Designing a nanobody against a Desulfosporosinus spore coat protein

A helical surface that mixes hydrophobic and charged side chains poses a double problem. A binder must cover the nonpolar patches while leaving each nearby charge with a partner or with access to water. The target here, a spore coat protein from Desulfosporosinus, presents such a surface to a 124-residue nanobody. All structures and binding effects described are computed, and none has been measured.

Target sequence: MAKQNELTTHEMLELHEILCNETLGIKKIESMISIVKDQELASYIKNNVTARREKLKGFQDLVFDKTLQ

Starting nanobody: DVQLVESGGGLVHPGGSLRLSCAASGRTDDIIIMGWFRQAPGKDREFVAAITDITDSTYYADSVQGRFTISRDNDKNSVYLQMNSLKPEDTAVYYCAALSAYPAFPPPEAYFYWGRGTQVTVSS

Predicted structure:
Amino acid sequence: MAKQNELTTHEMLELHEILCNETLGIKKIESMISIVKDQELASYIKNNVTARREKLKGFQDLVFDKTLQ
Amino acid sequence: DVQLVESGGGLVHPGGSLRLSCAASGRTDDIIIMGWFRQAPGKDREFVAAITDITDSTYYADSVQGRFTISRDNDKNSVYLQMNSLKPEDTAVYYCAALSAYPAFPPPEAYFYWGRGTQVTVSS
């Protein structure tokens, strides 16, 4: 079986939307950390952002693997 | 919107190096990926390298892996392509590209922006 990099138009739009939504969401949350005065809350949000960044990286790797191959 | 301006192209001997720069201006806040494509005469435009916002992940075409390095400056409005160990096959017009996403009523809209290109020629 050949590795497929032929995604439907719908699949490309779905992947594009996911990439955009997660990237913008992380940027917004990171901007909120700078204005959070409660250090416990800021730390919780920062740890959550760290986890989301790792998932975004995994998604980006998959998307580039499917489109560059 | 977004304007991309490439620089740094030129003529170089095989084995040589060049560093391309791309400056982005305009509505740059929502650029989520910047990168490079190239087009040789008579061939389709092909992906070269990309760098992502937030994660700073880098991606390379197999043909340039290990020889080219993409990076960006601190303000993330400029990206660079360090090209080492250049081969005649790398001869092409190199285009800077950016994928920009706007937060809009679902789904978010995204736009590709292209620079005008800079010529890289690798010849004896």

Residues are numbered sequentially along each chain, not by an antibody scheme. In the starting model, the nanobody's CDR1 and CDR3 loops meet the target between H16 and K27. CDR2 reaches both K27 and a second helical stretch, from R53 to F64. Substitutions are always in the binder, and each variant is compared with the parent, the best design up to that point.

1. Should the binder carry I to W at position 31, Y to M at 59, A to Y at 101 and Y to L at 102, its predicted affinity falls. In the parent, Y59 of CDR2 lies against target Q60, D61 and F64 and hydrogen-bonds to the side chain and backbone of D61. Methionine lacks both its ring and its hydroxyl. Binder A101 touches target C20, while I31 and Y102 only graze the surface. The variant has no reliable pose, so the loss cannot be traced to one substitution.

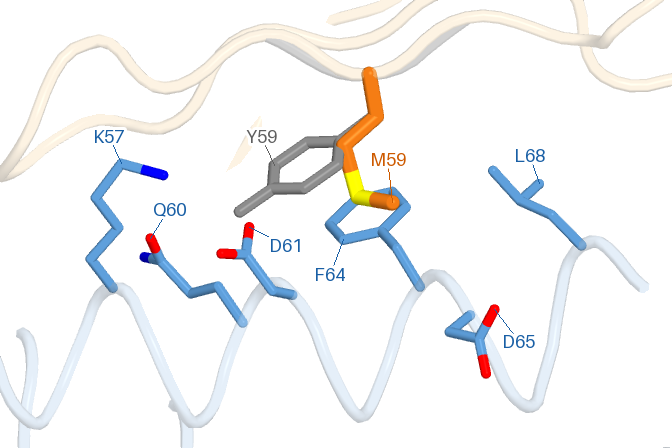
Y to M at position 59, overlaid on the parent's pose near Q60, D61 and F64, with the old side chain gray, the new one orange and target residues blue. The close-ups each come from a single predicted structure, whose polar contacts are dashed; the text goes by what most predictions agree on, which may be fewer bonds.

2. With S to D at position 57, L to I at 99, P to F at 103 and P to N at 107, predicted binding is weaker than the parent's. In CDR3, L99, P103 and P107 originally rest on target H16, L24 and E17, respectively. Removing prolines may loosen this loop, and the new aspartate could be repelled by target D61. The variant's placement is too uncertain to check either idea.

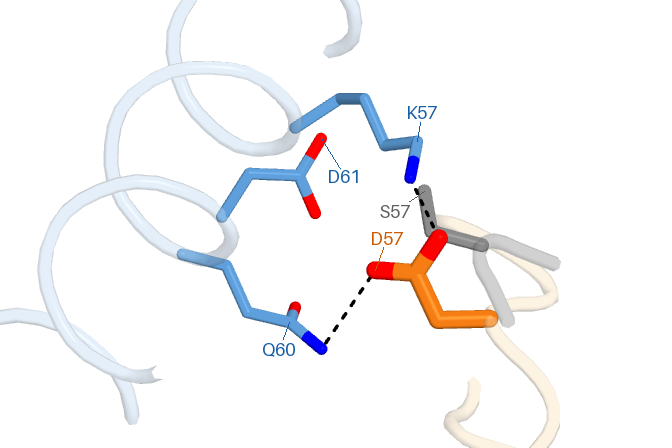
S to D at position 57, beside target K57, Q60 and D61.

3. Once I to V at position 32 and A to F at 101 are made, the binder is expected to grip more loosely than the parent. Binder I32, in CDR1, covers target L19, C20 and T23, and A101 also meets C20. One side chain thus shrinks while another grows over the same patch. No dependable pose emerges, and the old contacts do not explain the loss.

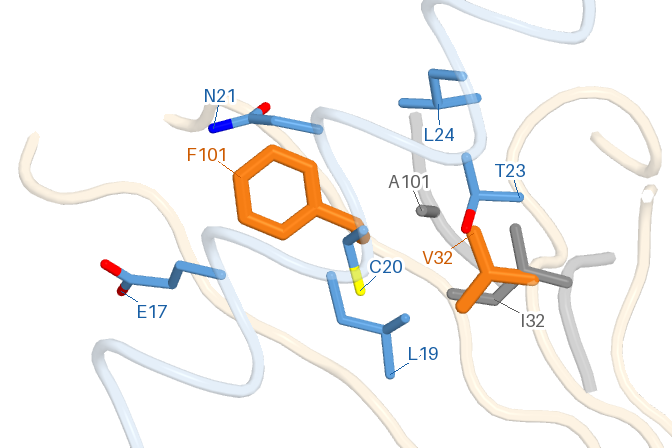
I to V at position 32 and A to F at 101, around target L19, C20, T23 and L24.

4. Changing T to A at position 55 and S to G at 57 is predicted to impair binding. Binder T55 fits against target L56, K57 and Q60 and hydrogen-bonds to Q60, with S57 just within reach of K57 and Q60. The variant cannot be placed with confidence, but stripping the hydroxyls from this part of CDR2 plausibly deprives Q60 of polar partners.

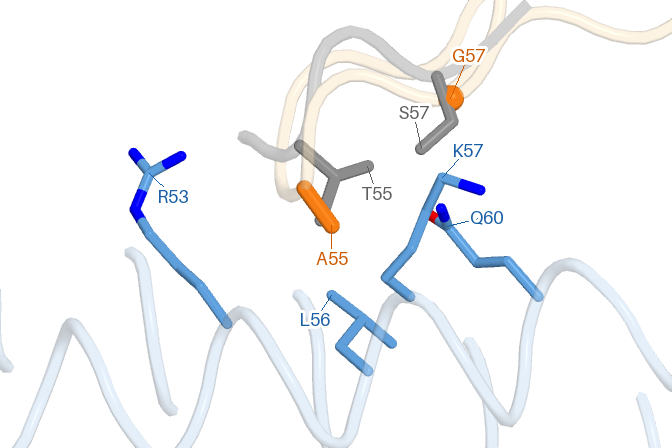
T to A at position 55 and S to G at 57, near target L56, K57 and Q60.

5. Should the binder carry L to I at position 99 and Y to V at 102, its computed affinity holds about steady. Isoleucine only brushes target H16, where leucine packed against it, and valine gives up the tyrosine's faint contact with target L24. Neither original contact seems to contribute much. The parent is retained.

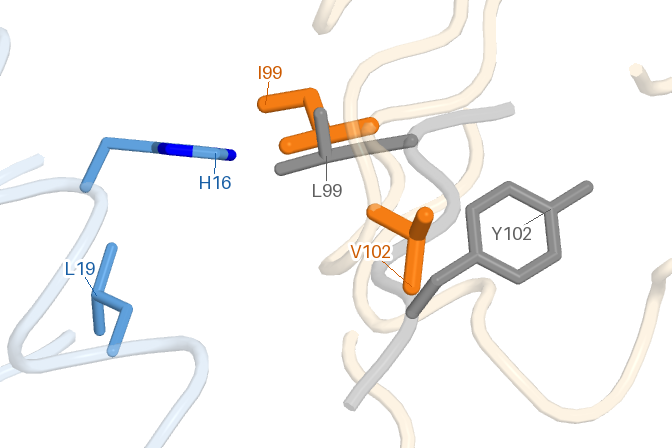
L to I at position 99 and Y to V at 102, with target H16 and L19.

6. With Y to G at position 59 and Y to V at 102, modelled binding is weaker, and the pose is uncertain. Glycine removes the entire side chain that lay along target Q60, D61 and F64. Because V102 was tolerated in variant 5, the loss of Y59 is the likelier cause.

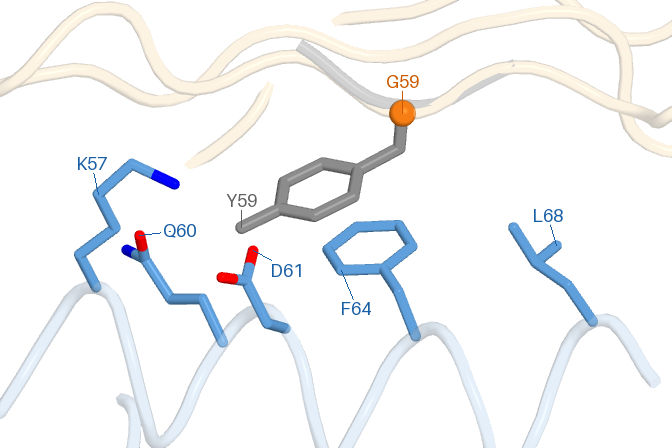
Y to G at position 59, overlaid on the parent's pose near target Q60, D61 and F64.

7. Once I to T at position 33, T to N at 55, S to T at 57 and Y to I at 59 are made, the predicted grip is far looser. Binder I33 and Y59 both cover target F64. Threonine is smaller and more polar than I33, isoleucine at 59 cannot hydrogen-bond through its side chain, and asparagine reshapes the contact with target Q60. These effects may add up, though no trustworthy pose confirms it.

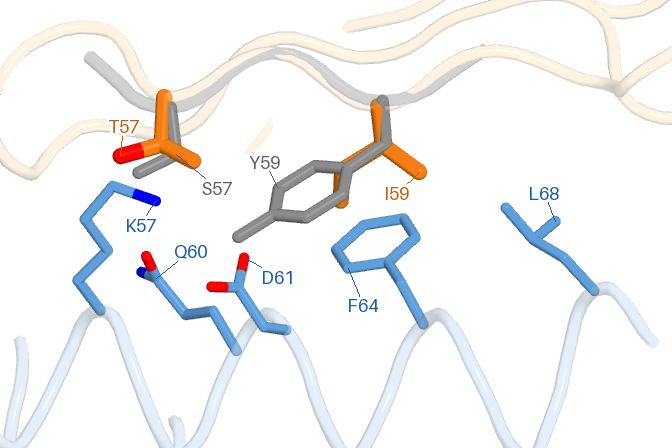
Y to I at position 59 and S to T at 57, overlaid on the parent's pose near target K57, Q60, D61 and F64.

8. Changing D to E at position 29 and Y to N at 59 is predicted to impair binding. Binder D29 hydrogen-bonds to target K27 through the backbone, an interaction that glutamate could in principle keep. Asparagine at 59 is polar but probably too short to span target D61 and F64 as tyrosine does. The new contacts remain unresolved.

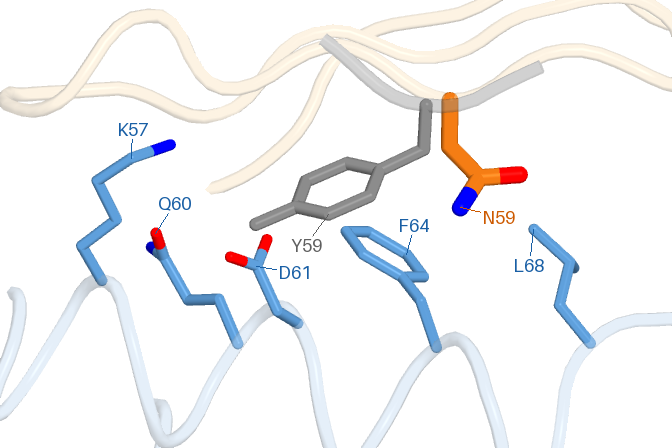
Y to N at position 59, beside target Q60, D61 and F64.

9. Should the binder carry I to Y at position 33 and Y to E at 59, its predicted affinity falls sharply. Glutamate would put a negative charge where tyrosine hydrogen-bonded to target D61, and the larger residue at 33 may crowd target F64. Both explanations are inferences, since the model finds no convincing arrangement.

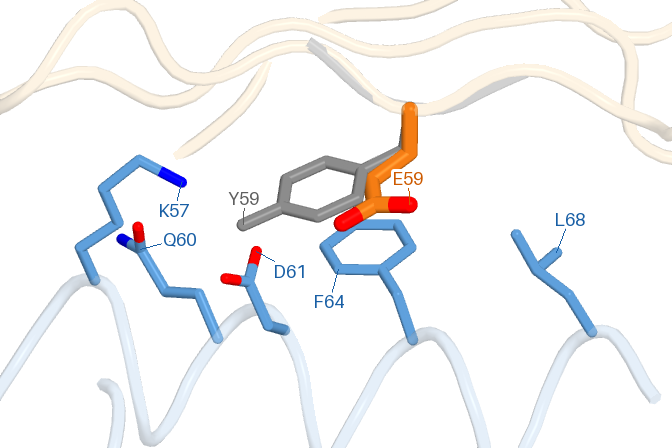
Y to E at position 59, overlaid on the parent's pose near target D61, F64 and L68.

10. With D to Y at position 53 and Y to K at 59, computed binding is weaker. Binder D53, in CDR2, forms a salt bridge with target K27 that tyrosine cannot reproduce. Lysine at 59 might pair with target D61, but it offers no ring to F64. No well-defined pose shows such a pairing.

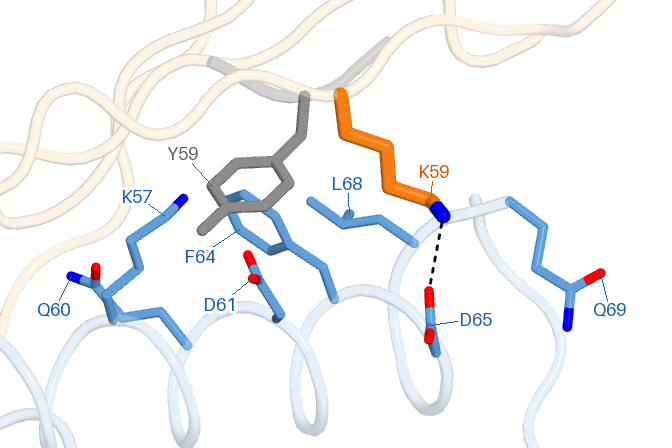
Y to K at position 59, near target D61, F64, D65 and L68.

11. Once I to Q at position 54 and A to M at 101 are made, the binder is expected to hold the target more loosely. Binder I54 nestles among target I26, K27, R53 and L56, bridging the helical stretches, and makes a backbone hydrogen bond with R53. A polar amide probably suits this nonpolar recess poorly. With the pose in doubt, methionine's effect near target C20 cannot be separated out.

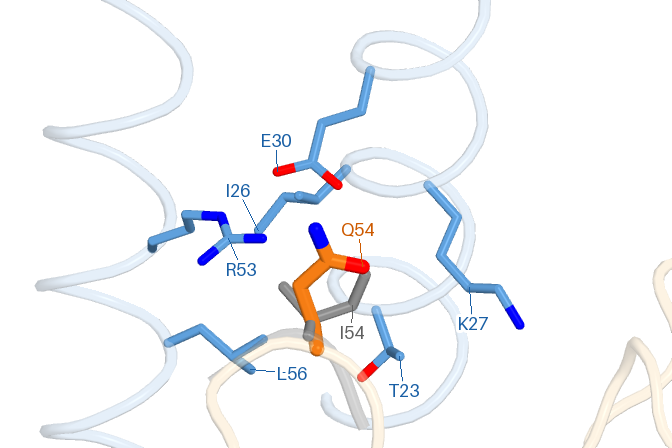
I to Q at position 54, overlaid on the parent's pose among target I26, K27, R53 and L56.

12. Changing A to L at position 50, D to A at 53, Y to K at 102 and P to D at 108 is expected to impair binding. The salt bridge to target K27 is again forfeited. Leucine adds bulk where A50 meets target F64, and aspartate puts a charge where P108 rests on target C20 and N21. Any of these could matter, and the binder's position is left unsettled.

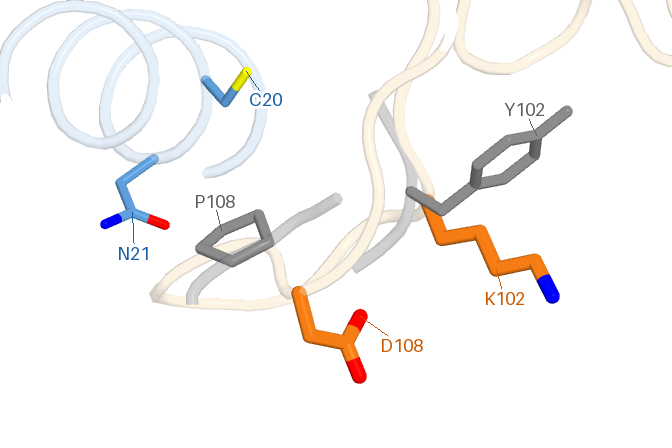
P to D at position 108 and Y to K at 102, overlaid on the parent's pose with target C20 and N21.

13. Should the binder carry T to D at position 52 and Y to H at 59, its modelled affinity drops steeply. Binder T52 touches and hydrogen-bonds to target Q60, so aspartate may bury a charge there. Histidine keeps a ring at 59 but has less reach toward target D61. No credible pose distinguishes these possibilities.

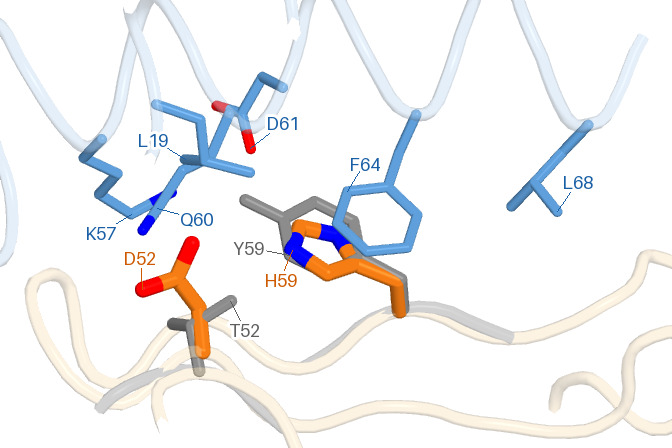
Y to H at position 59 and T to D at 52, overlaid on the parent's pose near target Q60, D61 and F64.

14. With Y to R at position 59 and F to Y at 112, predicted binding is weaker and the pose unreliable. Binder F112, in CDR3, has no lasting contact with the target, so suspicion falls on position 59. As with lysine, a charge complementary to target D61 does not appear sufficient to replace the tyrosine.

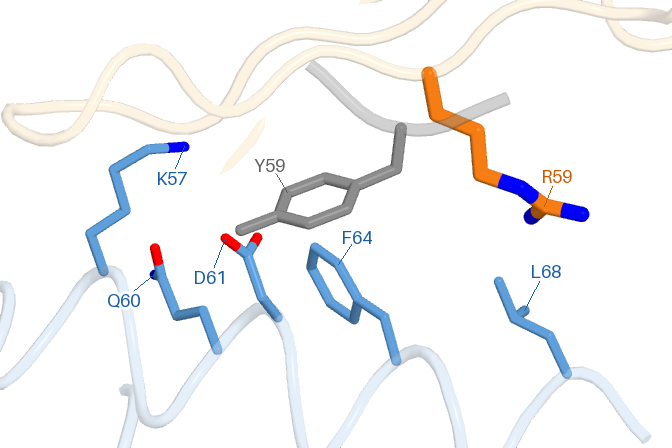
Y to R at position 59, beside target Q60, D61 and F64.

15. Once Y to L at position 59 and A to E at 101 are made, the computed grip is looser. Leucine could cover target F64 but has no hydroxyl for D61, while glutamate brings a charge to target C20, near the acidic E17. The model again fails to settle on a pose, and the starting design remains the parent.

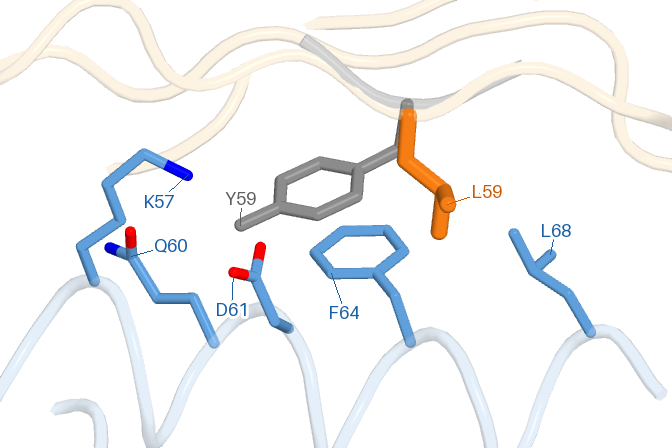
Y to L at position 59, overlaid on the parent's pose near target D61, F64 and L68.

16. Changing D to F at position 29 and A to K at 101 is predicted to improve binding. Binder F29 keeps the backbone hydrogen bond to target K27 and now packs against that residue, while binder I31 gains a backbone hydrogen bond to it. K101 extends from target C20 to L24. Lysine has a long hydrocarbon stem, so both substitutions may work by adding nonpolar contact. This variant becomes the parent.

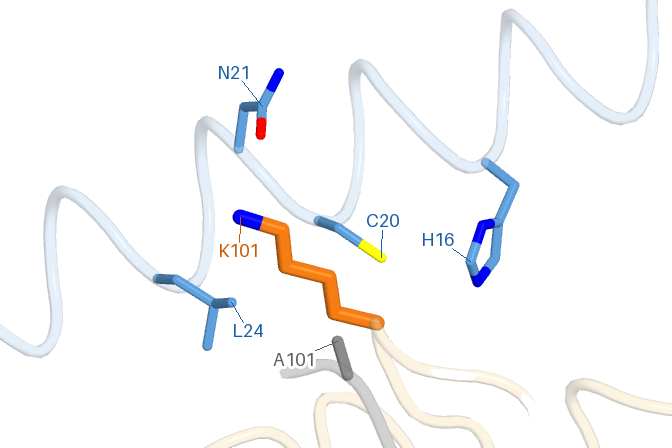
A to K at position 101, near target C20, N21 and L24.

17. Should the binder carry I to V at position 32, L to E at 99, K to F at 101 and E to K at 109, its predicted affinity rises further. E99 adds a hydrogen bond to target H16, whose imidazole suits a carboxylate partner. F101 lies across target E17, C20 and N21, leaving L24, which binder F29 now reaches. V32 releases target L19 but keeps C20, T23 and L24, and position 109 stays out of contact. Elsewhere, binder T52 replaces A50 against target F64, and framework F47 reaches target Q69. Binder Y59 loses its packing on target Q60 and its bond to the backbone of D61. V32 and F101 together fared worse in variant 3, so their value apparently depends on the surrounding sequence. All four substitutions are carried forward.

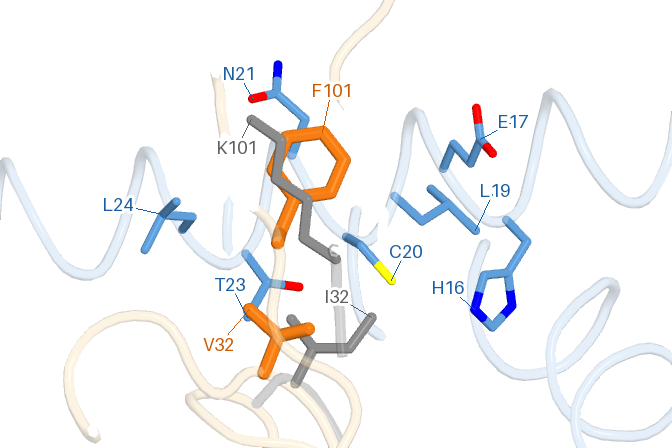
I to V at position 32 and K to F at 101, around target E17, C20, N21, T23 and L24.

18. With F to G at position 105 and A to L at 110, modelled binding is stronger than the parent's. Neither original CDR3 residue touches the target consistently. L110 now reaches target E17 and C20, while binder F101 slips off C20. The added packing is a plausible cause, although G105, which stays clear of the target, could act through loop shape. Both substitutions are kept.

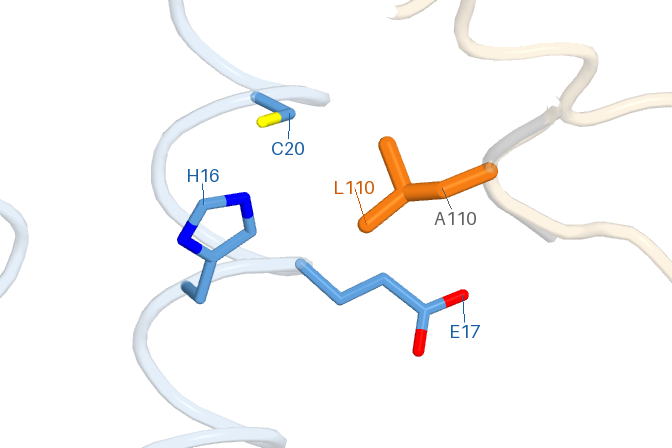
A to L at position 110, beside target H16, E17 and C20.

19. Once D to S at position 30 and Y to N at 102 are made, the binder is expected to grip more tightly. S30 only skims target L24, as the aspartate did, and position 102 makes no persistent contact before or after. Binder F101 regains target C20, hinting at a small loop adjustment, but direct contacts do little to explain the gain. Both substitutions are kept.

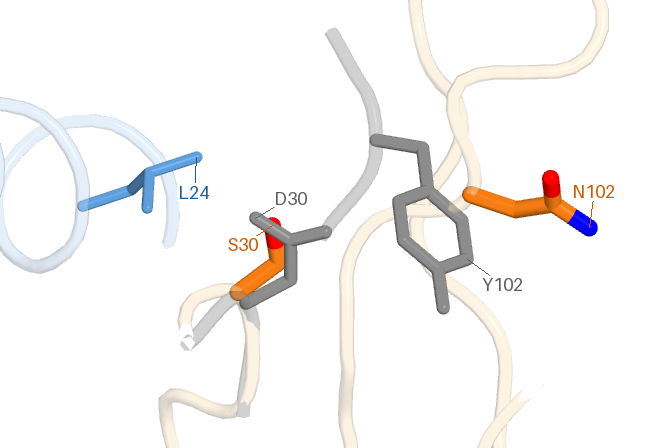
D to S at position 30 and Y to N at 102, with target L24.

Variant 19 is the best design overall. It has a confidently modelled interface and is predicted to bind far better than the starting nanobody.

Final sequence: DVQLVESGGGLVHPGGSLRLSCAASGRTFSIVIMGWFRQAPGKDREFVAAITDITDSTYYADSVQGRFTISRDNDKNSVYLQMNSLKPEDTAVYYCAAESFNPAGPPPKLYFYWGRGTQVTVSS

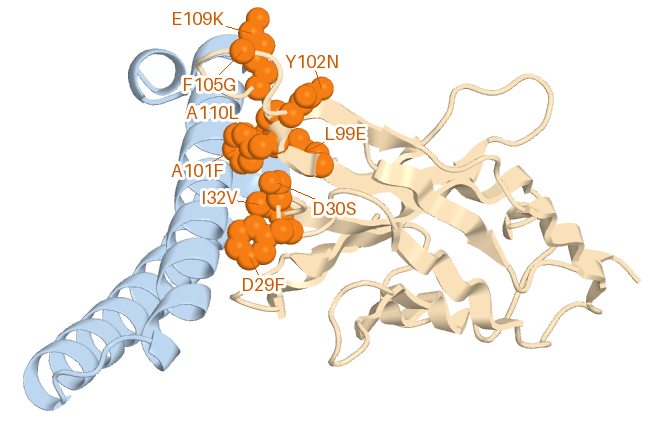
The final complex, with the target pale blue, the binder pale orange and the side chains that differ from the start as orange spheres.

The predictions favor nonpolar cover over target C20, T23 and L24, shared among binder V32, F101 and L110, with a hydrogen-bond acceptor such as E99 facing target H16. Around target K27, they favor an aromatic residue at 29, backbone hydrogen bonds from CDR1 and the salt bridge from binder D53. Binder I54 supplies a branched hydrophobic side chain between the helical stretches, and the small hydroxyl-bearing T55 and S57 suit target K57 and Q60. Target F64 is covered by binder I33, T52 and Y59. Tyrosine seems especially apt at 59, where it hydrogen-bonds to target D61 while packing on F64, D65 and L68.

The same predictions argue against replacing Y59, since every variant that does so fares worse. They also discourage removing the charge at 53, making 33 or 54 polar, or stripping the hydroxyls from 55 and 57. Because substitutions are always tested in combination, these preferences are inferences about individual positions. Overall, the models favor leaving CDR2 intact and extending the contacts of CDR1 and CDR3 along the target helix from H16 to S31.